The surface covered by this antibody Fv lay on an Hpt domain-containing protein from Caproicibacterium. It consisted of helical segments and a short loop, with nonpolar side chains set among polar and acidic ones. The structures and outcomes that follow were all computed, and no affinity was measured. Residues are numbered sequentially along each chain.

Target sequence: MSKLTDLLNVYGADTIPTMERFLQDEEMYLDCLLSFSKDEGFQKLEAALQEKNFSAAFDDAHMLKGVAANLGLTPLYKTICVLVEALRTHDYANCDQQLHDIKIEKVRMEKIILQ

Starting antibody: VH: DVQLQESGPSLVKPSQTLSLTCSVTGDSISLFPWSWIRKFPGNRLEYMGYVFSRDSTHYNPSLKSRISITRDTSKNQYYLDLNSVTTEDTATYYCANGTLSYWGQGTLVTVSA VL: DIVLTQSPATLSVTPGNSVSLSCRASQSVSYKLHWYQQKSHESPRLLIKFISELVSGIPSRFSGSGSGTDFTLSINSVETEDFGMYFCQQSSGRHSTFGGGTKLEIK

Structure prediction before any mutation:
């Protein structure tokens, strides 16, 4: 077990299938993870929700969900799924809290895996 | 079913930039890294690099500052630019996914005066 | 760079016979050694990943073995569709490298 896989397990990531998807290339995985942590899609999602542009918010959240799934970031993925499903069903009452939950979980992911 | 297709010029003059496009269907390029590989006359394969995002690229050190791999997610395409080419850059160029599980058909690029 | 040396460069075989292709690494690649087939006018095709894991859809006459720096691709009872180039590839280093290839041709 490598240090990266230990950190992924502590975080609660879907480690085995994810590393299989990346053909065990931990450097490639980390490059992708670092890029995702800096992804402007998080800022775009927040801006779209502030403007009540729910169509753009859905597109932004849906993209972030797909990347989180491919990186195996299960806890973060689940928080994004909540917002995506709410936007898909036009249920906008809790978007501020749902975005907050995403931001908290993203910080937790970064602190565990990238530190 | 993921499919990749290379396109671009088959002839490039020395000192110019070689520019190729890979069009991807069956998957979104934004979700995974994507690679370029080339095969020289004589069957030697060389990994060139990958792109995941503007800020997440990896290049073979032998290509140093000559190479750039970029993407356009709205077109589901990614690109190779290789600067200052010489006849030694004559090769068949392949696009592939980041782990080299899916490959395009390849496109021969000849560098000649 | 991690250098992969394949031998022989060319291997002539009568269909029905078995062959082994060698790949030697300049340093340990752990378990991250893979094999590709490239037939004439086709792109490379992944046959075996992680030394010995046969990719889905690849015939069971293909097998891989080895450890450390010495690896072997074996083809039991070669068929006519097996002729072509075979490359090993490592994914252990900072970037992948490939062996020089073995050409499998009809005797």
């Amino acid at each position: 077990m490598s240090k990266l896989t230990d950190l992924l397990n502590v975080y609660g990531a879907d480690t085995i299938p994810t590393m299989e998807r990346f053909l065990q290339d931990e450097e490639m995985y980390l490059d992708c993870l670092l890029s995702f942590s800096k992804d402007e899609g998080f800022q775009k999602l927040e801006a779209a929700l502030q403007e009540k542009n729910f169509s753009a918010a859905f597109d932004d959240a849906h993209m972030l969900k797909g990347v989180a799934a491919n990186l195996g970031l299960t806890p973060l993925y689940k928080t994004i799924c909540v917002l995506v499903e709410a936007l898909r069903t036009h249920d906008y009452a809790n978007c501020d809290q749902q975005l907050h939950d995403i931001k908290i979980e993203k910080v937790r992911m970064e602190k565990i895996i990238l530190q | 079913d993921v499919q990749l297709q290379e396109s671009g010029p088959s002839l490039v003059k020395p000192s110019q930039t070689l520019s190729l496009t890979c069009s991807v269907t069956g998957d979104s390029i934004s979700l995974f890294p994507w690679s370029w590989i080339r095969k020289f006359p004589g069957n030697r394969l060389e990994y060139m690099g990958y792109v995941f995002s503007r800020d997440s690229t990896h290049y073979n050190p032998s290509l140093k500052s000559r190479i750039s791999i970029t993407r356009d997610t709205s077109k589901n395409q990614y690109y190779l630019d290789l600067n200052s080419v010489t006849t030694e850059d004559t090769a068949t160029y392949y696009c592939a996914n980041g782990t080299l599980s899916y490959w395009g058909q390849g496109t021969l690029v000849t560098v000649s005066a | 760079d991690i250098v992969l040396t394949q031998s022989p460069a060319t291997l002539s075989v009568t269909p029905g016979n078995s062959v082994s292709l060698s790949c030697r690494a300049s340093q340990s690649v752990s378990y991250k050694l893979h094999w590709y087939q490239q037939k004439s006018h086709e792109s490379p095709r992944l046959l075996i990943k992680f030394i010995s894991e046969l990719v889905s859809g690849i015939p069971s006459r293909f097998s891989g073995s080895g450890s450390g720096t010495d690896f072997t691709l074996s083809i039991n009872s070669v068929e006519t569709e097996d002729f072509g180039m075979y490359f090993c590839q490592q994914s252990s280093g900072r970037h992948s490298t490939f062996g020089g290839g073995t050409k499998l041709e009809i005797k």

At the outset, heavy Leu31, Phe32 and Pro33 lay against a patch that included target Phe22, Met28, Cys32 and Val67. The second heavy loop met target Asp31 and Ser35, while the light chain covered target Leu23, Gln24 and Glu27. Each variant was built from, and compared with, the best design so far, called the incumbent.

The first variant changed heavy serine 30, which rested against target Met63, to arginine. It was predicted to bind about as well as the starting antibody and was not kept. Arginine preserved the Met63 contact and added a salt bridge to target Asp39. The cost of desolvating the charges and ordering a flexible side chain may have cancelled the gain.

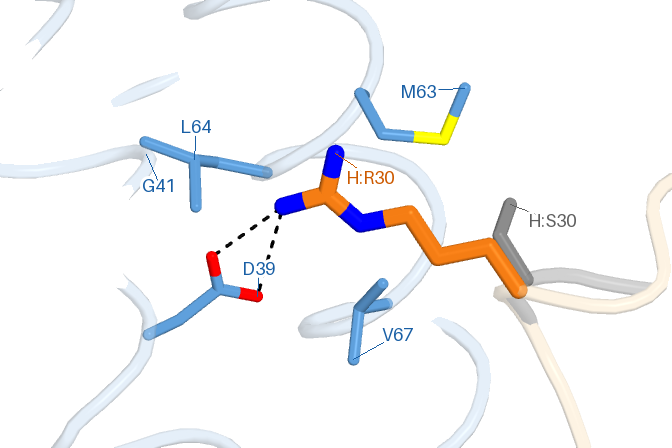
Heavy serine 30 to arginine near target Asp39 and Met63, with the old side chain gray, the new one orange and target residues blue. Here and below, any dashes link polar atoms that lie close in one sampled model; the text goes by what most predictions agree on, which may be fewer bonds.

Heavy threonine 99, which packed against target Phe22 and Leu23, was changed to valine. Predicted binding was tighter, and this variant became the incumbent. Valine touched the same two residues. It has nearly the shape of threonine, with a methyl in place of the hydroxyl, so the likely benefit was the removal of a polar group from a nonpolar contact.

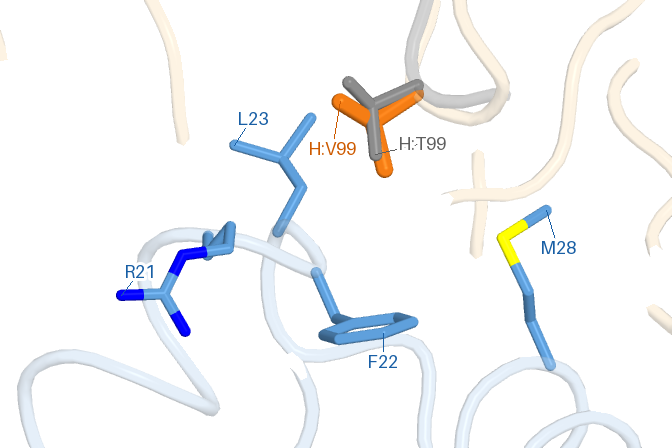
Heavy threonine 99 to valine beside target Phe22 and Leu23.

In the light framework, lysine 49 lay against target Leu23 and was changed to glutamate. The variant was predicted to bind far more weakly. Glutamate only grazed Leu23. The substitution probably sacrificed packing by the lysine's long hydrocarbon stem, and it also placed a negative charge in the vicinity of target Glu20.

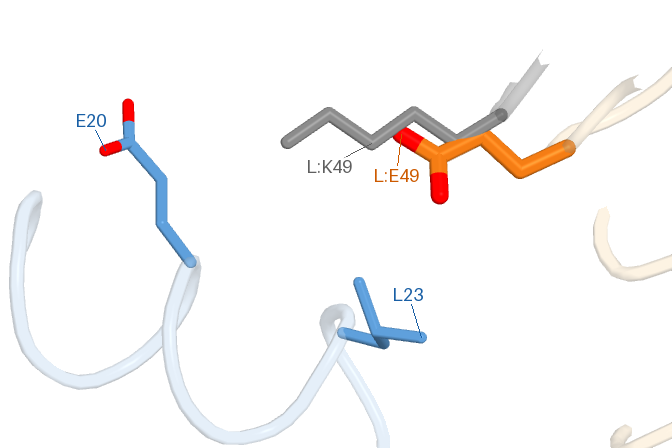
Light lysine 49 to glutamate near target Glu20 and Leu23.

Three heavy substitutions came together: leucine 31 to glycine, phenylalanine 52 to leucine and valine 99 to threonine. Leu31 had packed on target Gly66 and Val67 and hydrogen-bonded through its backbone to Asn70. Phe52 had covered target Cys32 and Ser35, and Val99 target Phe22 and Leu23. A much weaker binder was expected. The antibody shifted on the target, Gly31 made only glancing contacts, and neighboring packing was lost, including that of heavy Pro33 on target Phe22. Leu52 and Thr99 kept their partners. Reduced nonpolar bulk was a plausible cause, though no single substitution could be blamed.

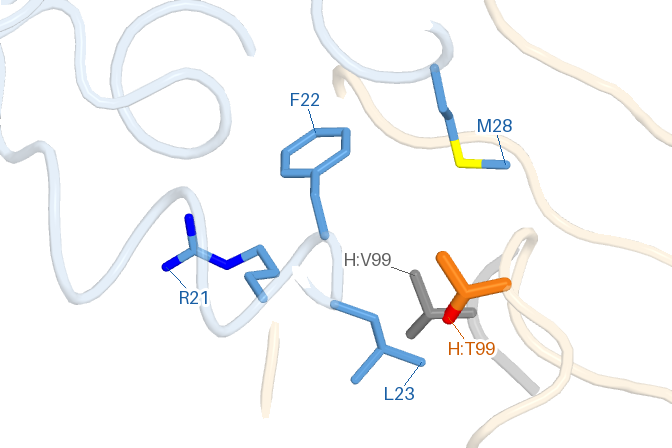
Heavy valine 99 to threonine with target Phe22, Leu23 and Met28.

Another variant changed heavy serine 56 to histidine, heavy glycine 98 to leucine and light arginine 94 to glutamate. Ser56 had hydrogen-bonded to the backbone of target Asp31, Gly98 had brushed target Met28, and Arg94 had formed salt bridges with target Glu27 and Asp31. The combination was predicted to bind far worse, and no reliable complex emerged. Crowding at the two small positions and repulsion from the acidic pair were both possible explanations.

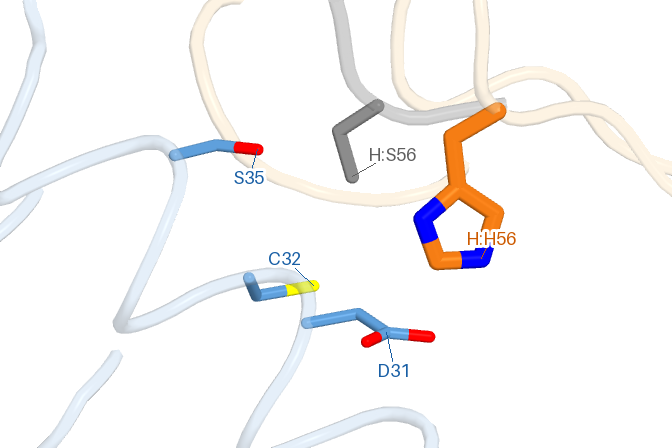
Heavy serine 56 to histidine near target Asp31, Cys32 and Ser35.

Heavy phenylalanine 32 to isoleucine was paired with light arginine 94 to histidine. The phenylalanine had lain against target Arg21 and Phe22, and the arginine against target Glu27 and Asp31. These substitutions were expected to hurt greatly. Ile32 touched target Asn70 instead of the former partners, while His94 hydrogen-bonded to Glu27 but formed no salt bridge. The loss of aromatic packing, charge pairing or both could have been responsible.

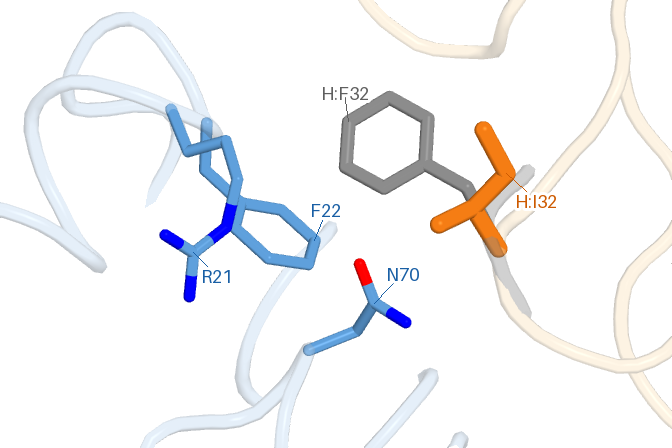
Heavy phenylalanine 32 to isoleucine among target Arg21, Phe22 and Asn70.

Light lysine 49, still against target Leu23, was next changed to asparagine. Predicted binding was far weaker, and the antibody could not be placed with confidence. Because asparagine is neutral, repulsion could not explain both this result and that for glutamate. Lysine's reach, its positive charge or both appeared to matter.

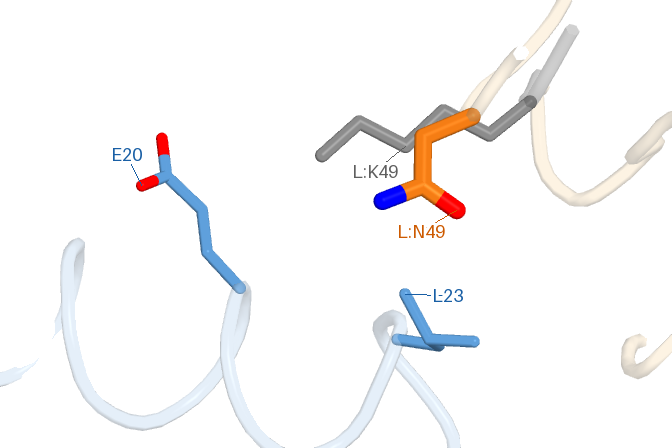
Light lysine 49 to asparagine near target Glu20 and Leu23.

Two light substitutions followed, phenylalanine 50 to leucine and valine 55 to glutamate. Phe50 had packed on target Leu23 and Gln24, whereas Val55 had no lasting target contact. This variant was predicted to bind better and became the incumbent, retaining heavy Val99. Leu50 touched the same residues, Glu55 remained clear of the target, and light Arg94 lost its salt bridge to target Glu27. The contacts did not explain the gain, and neither substitution was tested alone.

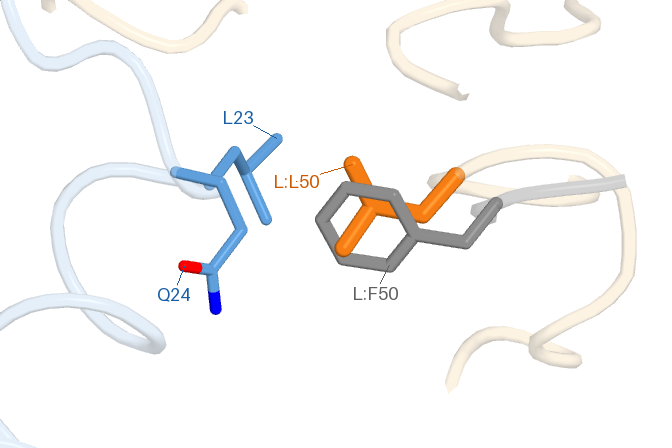
Light phenylalanine 50 to leucine beside target Leu23 and Gln24.

Heavy phenylalanine 52, which covered target Cys32 and Ser35, was then changed to leucine on its own. The result was expected to be a far weaker binder. Leucine packed on target Asp31 and Cys32 but no longer on Ser35, and heavy Ser30 lost its contact with target Met63. A broad, flat ring apparently fitted this helix face better than a smaller, branched side chain.

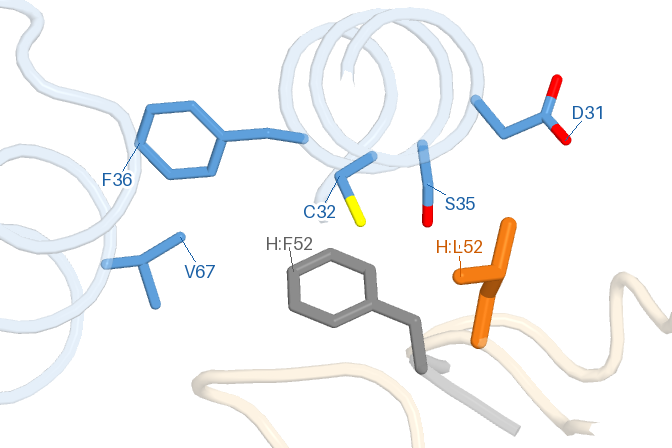
Heavy phenylalanine 52 to leucine against target Asp31, Cys32 and Ser35.

Heavy phenylalanine 52 to leucine was also combined with heavy serine 53 to isoleucine and light serine 91 to glycine. Beside the ring's contacts with target Cys32 and Ser35, Ser53 had hydrogen-bonded to Ser35, and Ser91 had just reached target Asp25. The variant was predicted to bind worse than the incumbent. Leu52 touched target Asp31, Cys32 and Ser35, while Ile53 traded the hydrogen bond for packing on Ser35, Phe36 and Val67. Heavy His58 and light Ser92 gained contacts, but light Lys32 lost its hydrogen bond to the backbone of target Gln24. The setback was smaller than with Leu52 alone, suggesting partial compensation by the other substitutions.

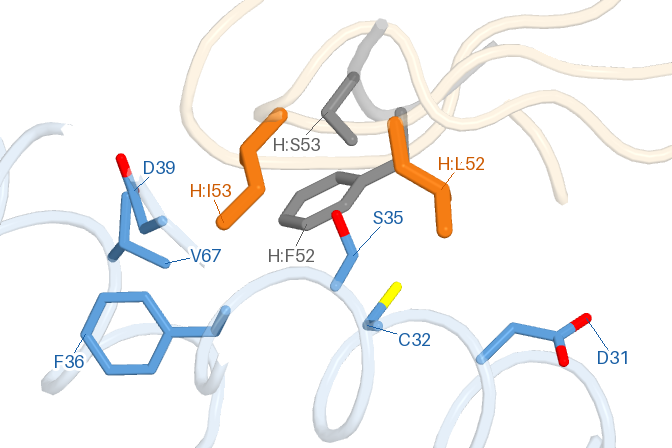
Heavy phenylalanine 52 to leucine and serine 53 to isoleucine near target Cys32, Ser35, Phe36 and Val67.

The next variant changed heavy phenylalanine 52 to isoleucine and light lysine 49 to histidine, at the contacts with target Cys32 and Ser35 and with target Leu23, respectively. It was predicted to bind much more weakly. Ile52 touched target Asp31 and Cys32 but missed Ser35, His49 still met Leu23, and heavy Pro33 lost its packing on target Phe22. Both positions had been sensitive when changed singly, so either could have contributed.

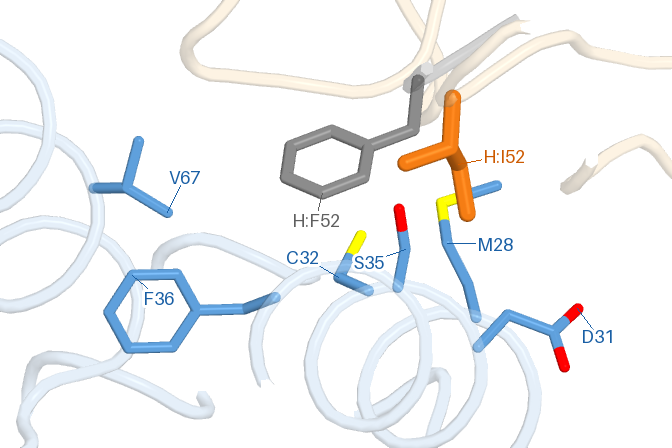
Heavy phenylalanine 52 to isoleucine near target Asp31, Cys32 and Ser35.

Heavy serine 53, the hydrogen-bond partner of target Ser35, was changed to tyrosine, and light serine 91, at the edge of target Asp25, to glycine. The pair was expected to hurt. Tyr53 spread over target Phe36, Asp39, Met63 and Val67, but the hydrogen bond disappeared, as did the packing of heavy Phe52 on Ser35. Heavy His58 and light Ser92 again gained contacts, and light Lys32 again lost its hydrogen bond, changes that may have followed from the shared Gly91. The added contacts apparently did not repay those lost.

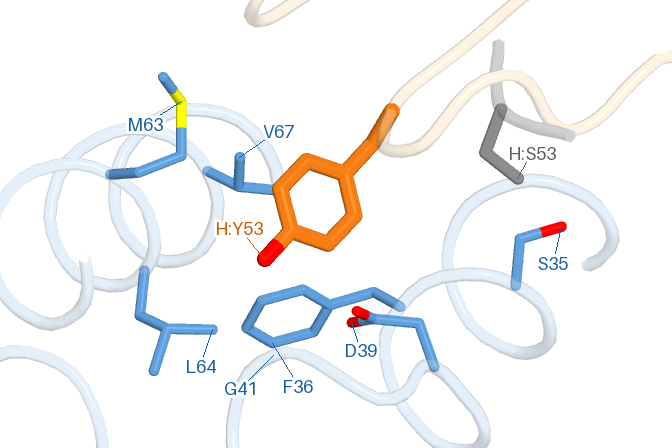
Heavy serine 53 to tyrosine among target Ser35, Phe36, Asp39, Met63 and Val67.

A further variant combined heavy phenylalanine 32 to alanine, light histidine 34 to tryptophan and light arginine 94 to threonine. Phe32 had packed on target Arg21 and Phe22, His34 had packed on target Leu23, and Arg94 by now only skimmed target Glu27. Far worse binding was predicted, with no dependable placement of the antibody. Alanine may have left a gap and tryptophan may have crowded Leu23, but the three effects could not be separated.

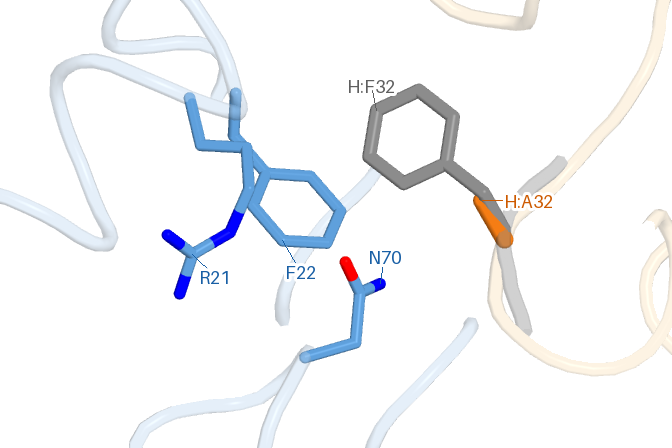
Heavy phenylalanine 32 to alanine near target Arg21, Phe22 and Asn70.

Heavy tyrosine 50 to asparagine accompanied light glycine 93 to arginine. Tyr50 had packed on target Met28 and hydrogen-bonded to Asp31, while Gly93 had grazed target Glu27. This variant was expected to be a weaker binder. Asn50 scarcely reached Met28 and lost the hydrogen bond, and Arg93 formed no salt bridge. Asparagine was probably too short to do either of the tyrosine's jobs, although its effect was not isolated.

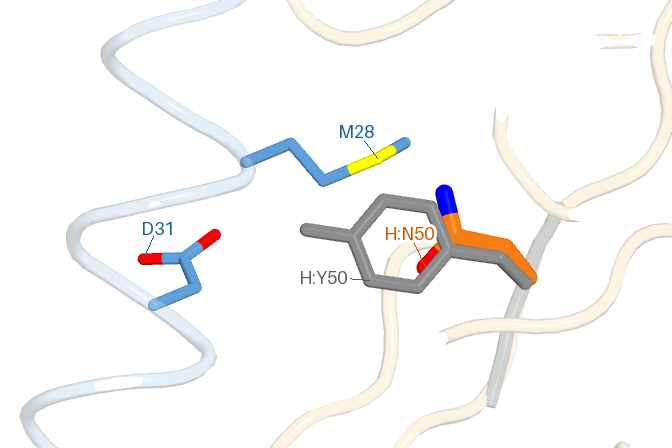
Heavy tyrosine 50 to asparagine beside target Met28 and Asp31.

Light glycine 93, marginally in contact with target Glu27, was changed to serine alone. Predicted binding was essentially unchanged, and the incumbent stayed. Serine made the same faint contact, and light Arg94 gained a backbone hydrogen bond to Glu27. Position 93 seemed too peripheral for this small addition to matter.

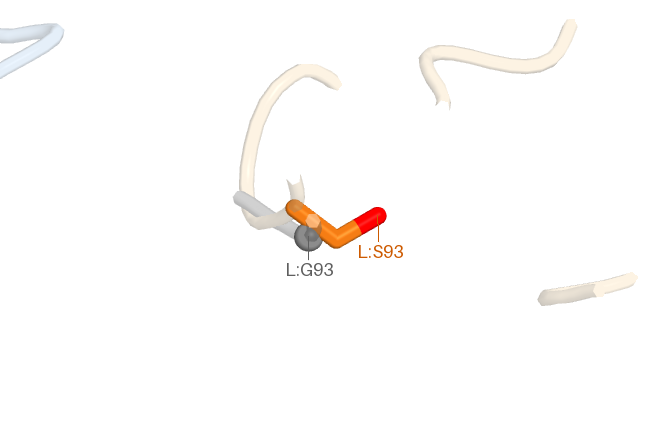
Light glycine 93 to serine, with no target residue close enough to be drawn.

Heavy tyrosine 50 to methionine, heavy phenylalanine 52 to tyrosine and light serine 91 to aspartate were tried together. The original residues had met target Met28 and Asp31, Cys32 and Ser35, and, faintly, Asp25, respectively. The variant was predicted to bind far more weakly and gave no trustworthy complex. Methionine lacked the hydrogen-bonding hydroxyl, Tyr52 added one at a packed site, and aspartate brought negative charge toward an acidic loop. Any of these might have been costly.

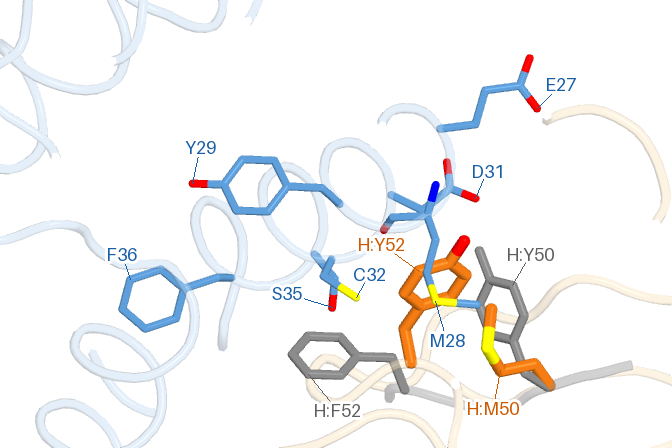
Heavy tyrosine 50 to methionine and phenylalanine 52 to tyrosine, overlaid on the incumbent's pose near target Met28, Asp31, Cys32 and Ser35.

Heavy serine 28 to glutamate, heavy serine 30 to tyrosine and light serine 91 to lysine made up another variant. Ser28 had no persistent target contact, Ser30 rested on target Met63, and Ser91 brushed target Asp25. The variant was predicted to bind more tightly and became the incumbent. Tyr30 covered both Met63 and Val67, and Lys91 packed on Asp25 and formed salt bridges with Asp25 and Glu27. Glu28 stayed clear of the target. Wider nonpolar packing and complementary charge were both plausible causes, but their shares were unknown.

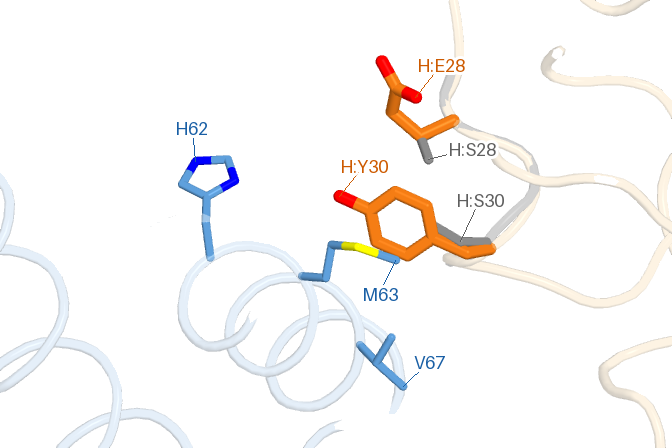
Heavy serine 30 to tyrosine and serine 28 to glutamate near target His62, Met63 and Val67.

This last incumbent was the best design overall, with a confidently modelled interface, and was predicted to bind far better than the starting antibody. It carried heavy Glu28, Tyr30 and Val99 and light Leu50, Glu55 and Lys91.

Final antibody: VH: DVQLQESGPSLVKPSQTLSLTCSVTGDEIYLFPWSWIRKFPGNRLEYMGYVFSRDSTHYNPSLKSRISITRDTSKNQYYLDLNSVTTEDTATYYCANGVLSYWGQGTLVTVSA VL: DIVLTQSPATLSVTPGNSVSLSCRASQSVSYKLHWYQQKSHESPRLLIKLISELESGIPSRFSGSGSGTDFTLSINSVETEDFGMYFCQQKSGRHSTFGGGTKLEIK

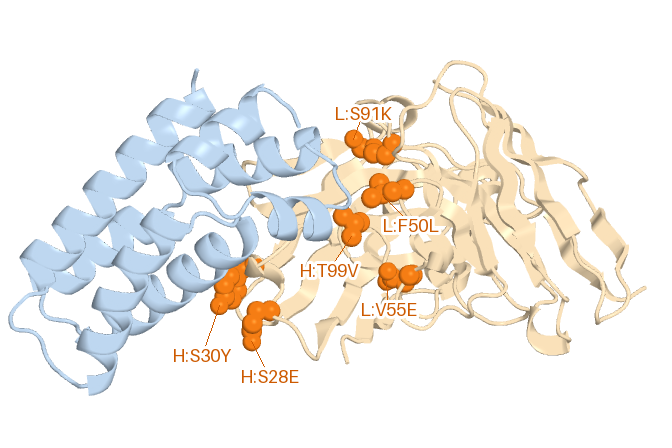
The whole final complex, with the target pale blue, the antibody pale orange and side chains that differ from the start as orange spheres.

The predictions favored nonpolar cover for the target's nonpolar patches. Heavy Val99 suited target Phe22 and Leu23 better than threonine, and heavy Phe52 suited target Cys32 and Ser35 better than leucine. Evidence from combined substitutions also supported an aromatic heavy Phe32 against target Arg21 and Phe22, and heavy Tyr30 and Leu31 over target Met63, Gly66 and Val67. Heavy Tyr50 offered both a ring for target Met28 and a hydroxyl for Asp31, while small heavy Ser53 and Ser56 supplied hydrogen bonds.

The predictions also favored keeping the long, basic light Lys49 against target Leu23. In the final model, light Lys91 paired with target Asp25 and Glu27, light Arg94 with Asp31, and heavy Arg54 with Glu40, although the earlier bridge from heavy position 30 had brought no predicted gain. The changes to avoid were those found in variants with weaker predicted binding: shrinking the central heavy-chain side chains, replacing light Lys49, enlarging the hydrogen-bonding serines, and setting acidic residues against the target's acidic edge.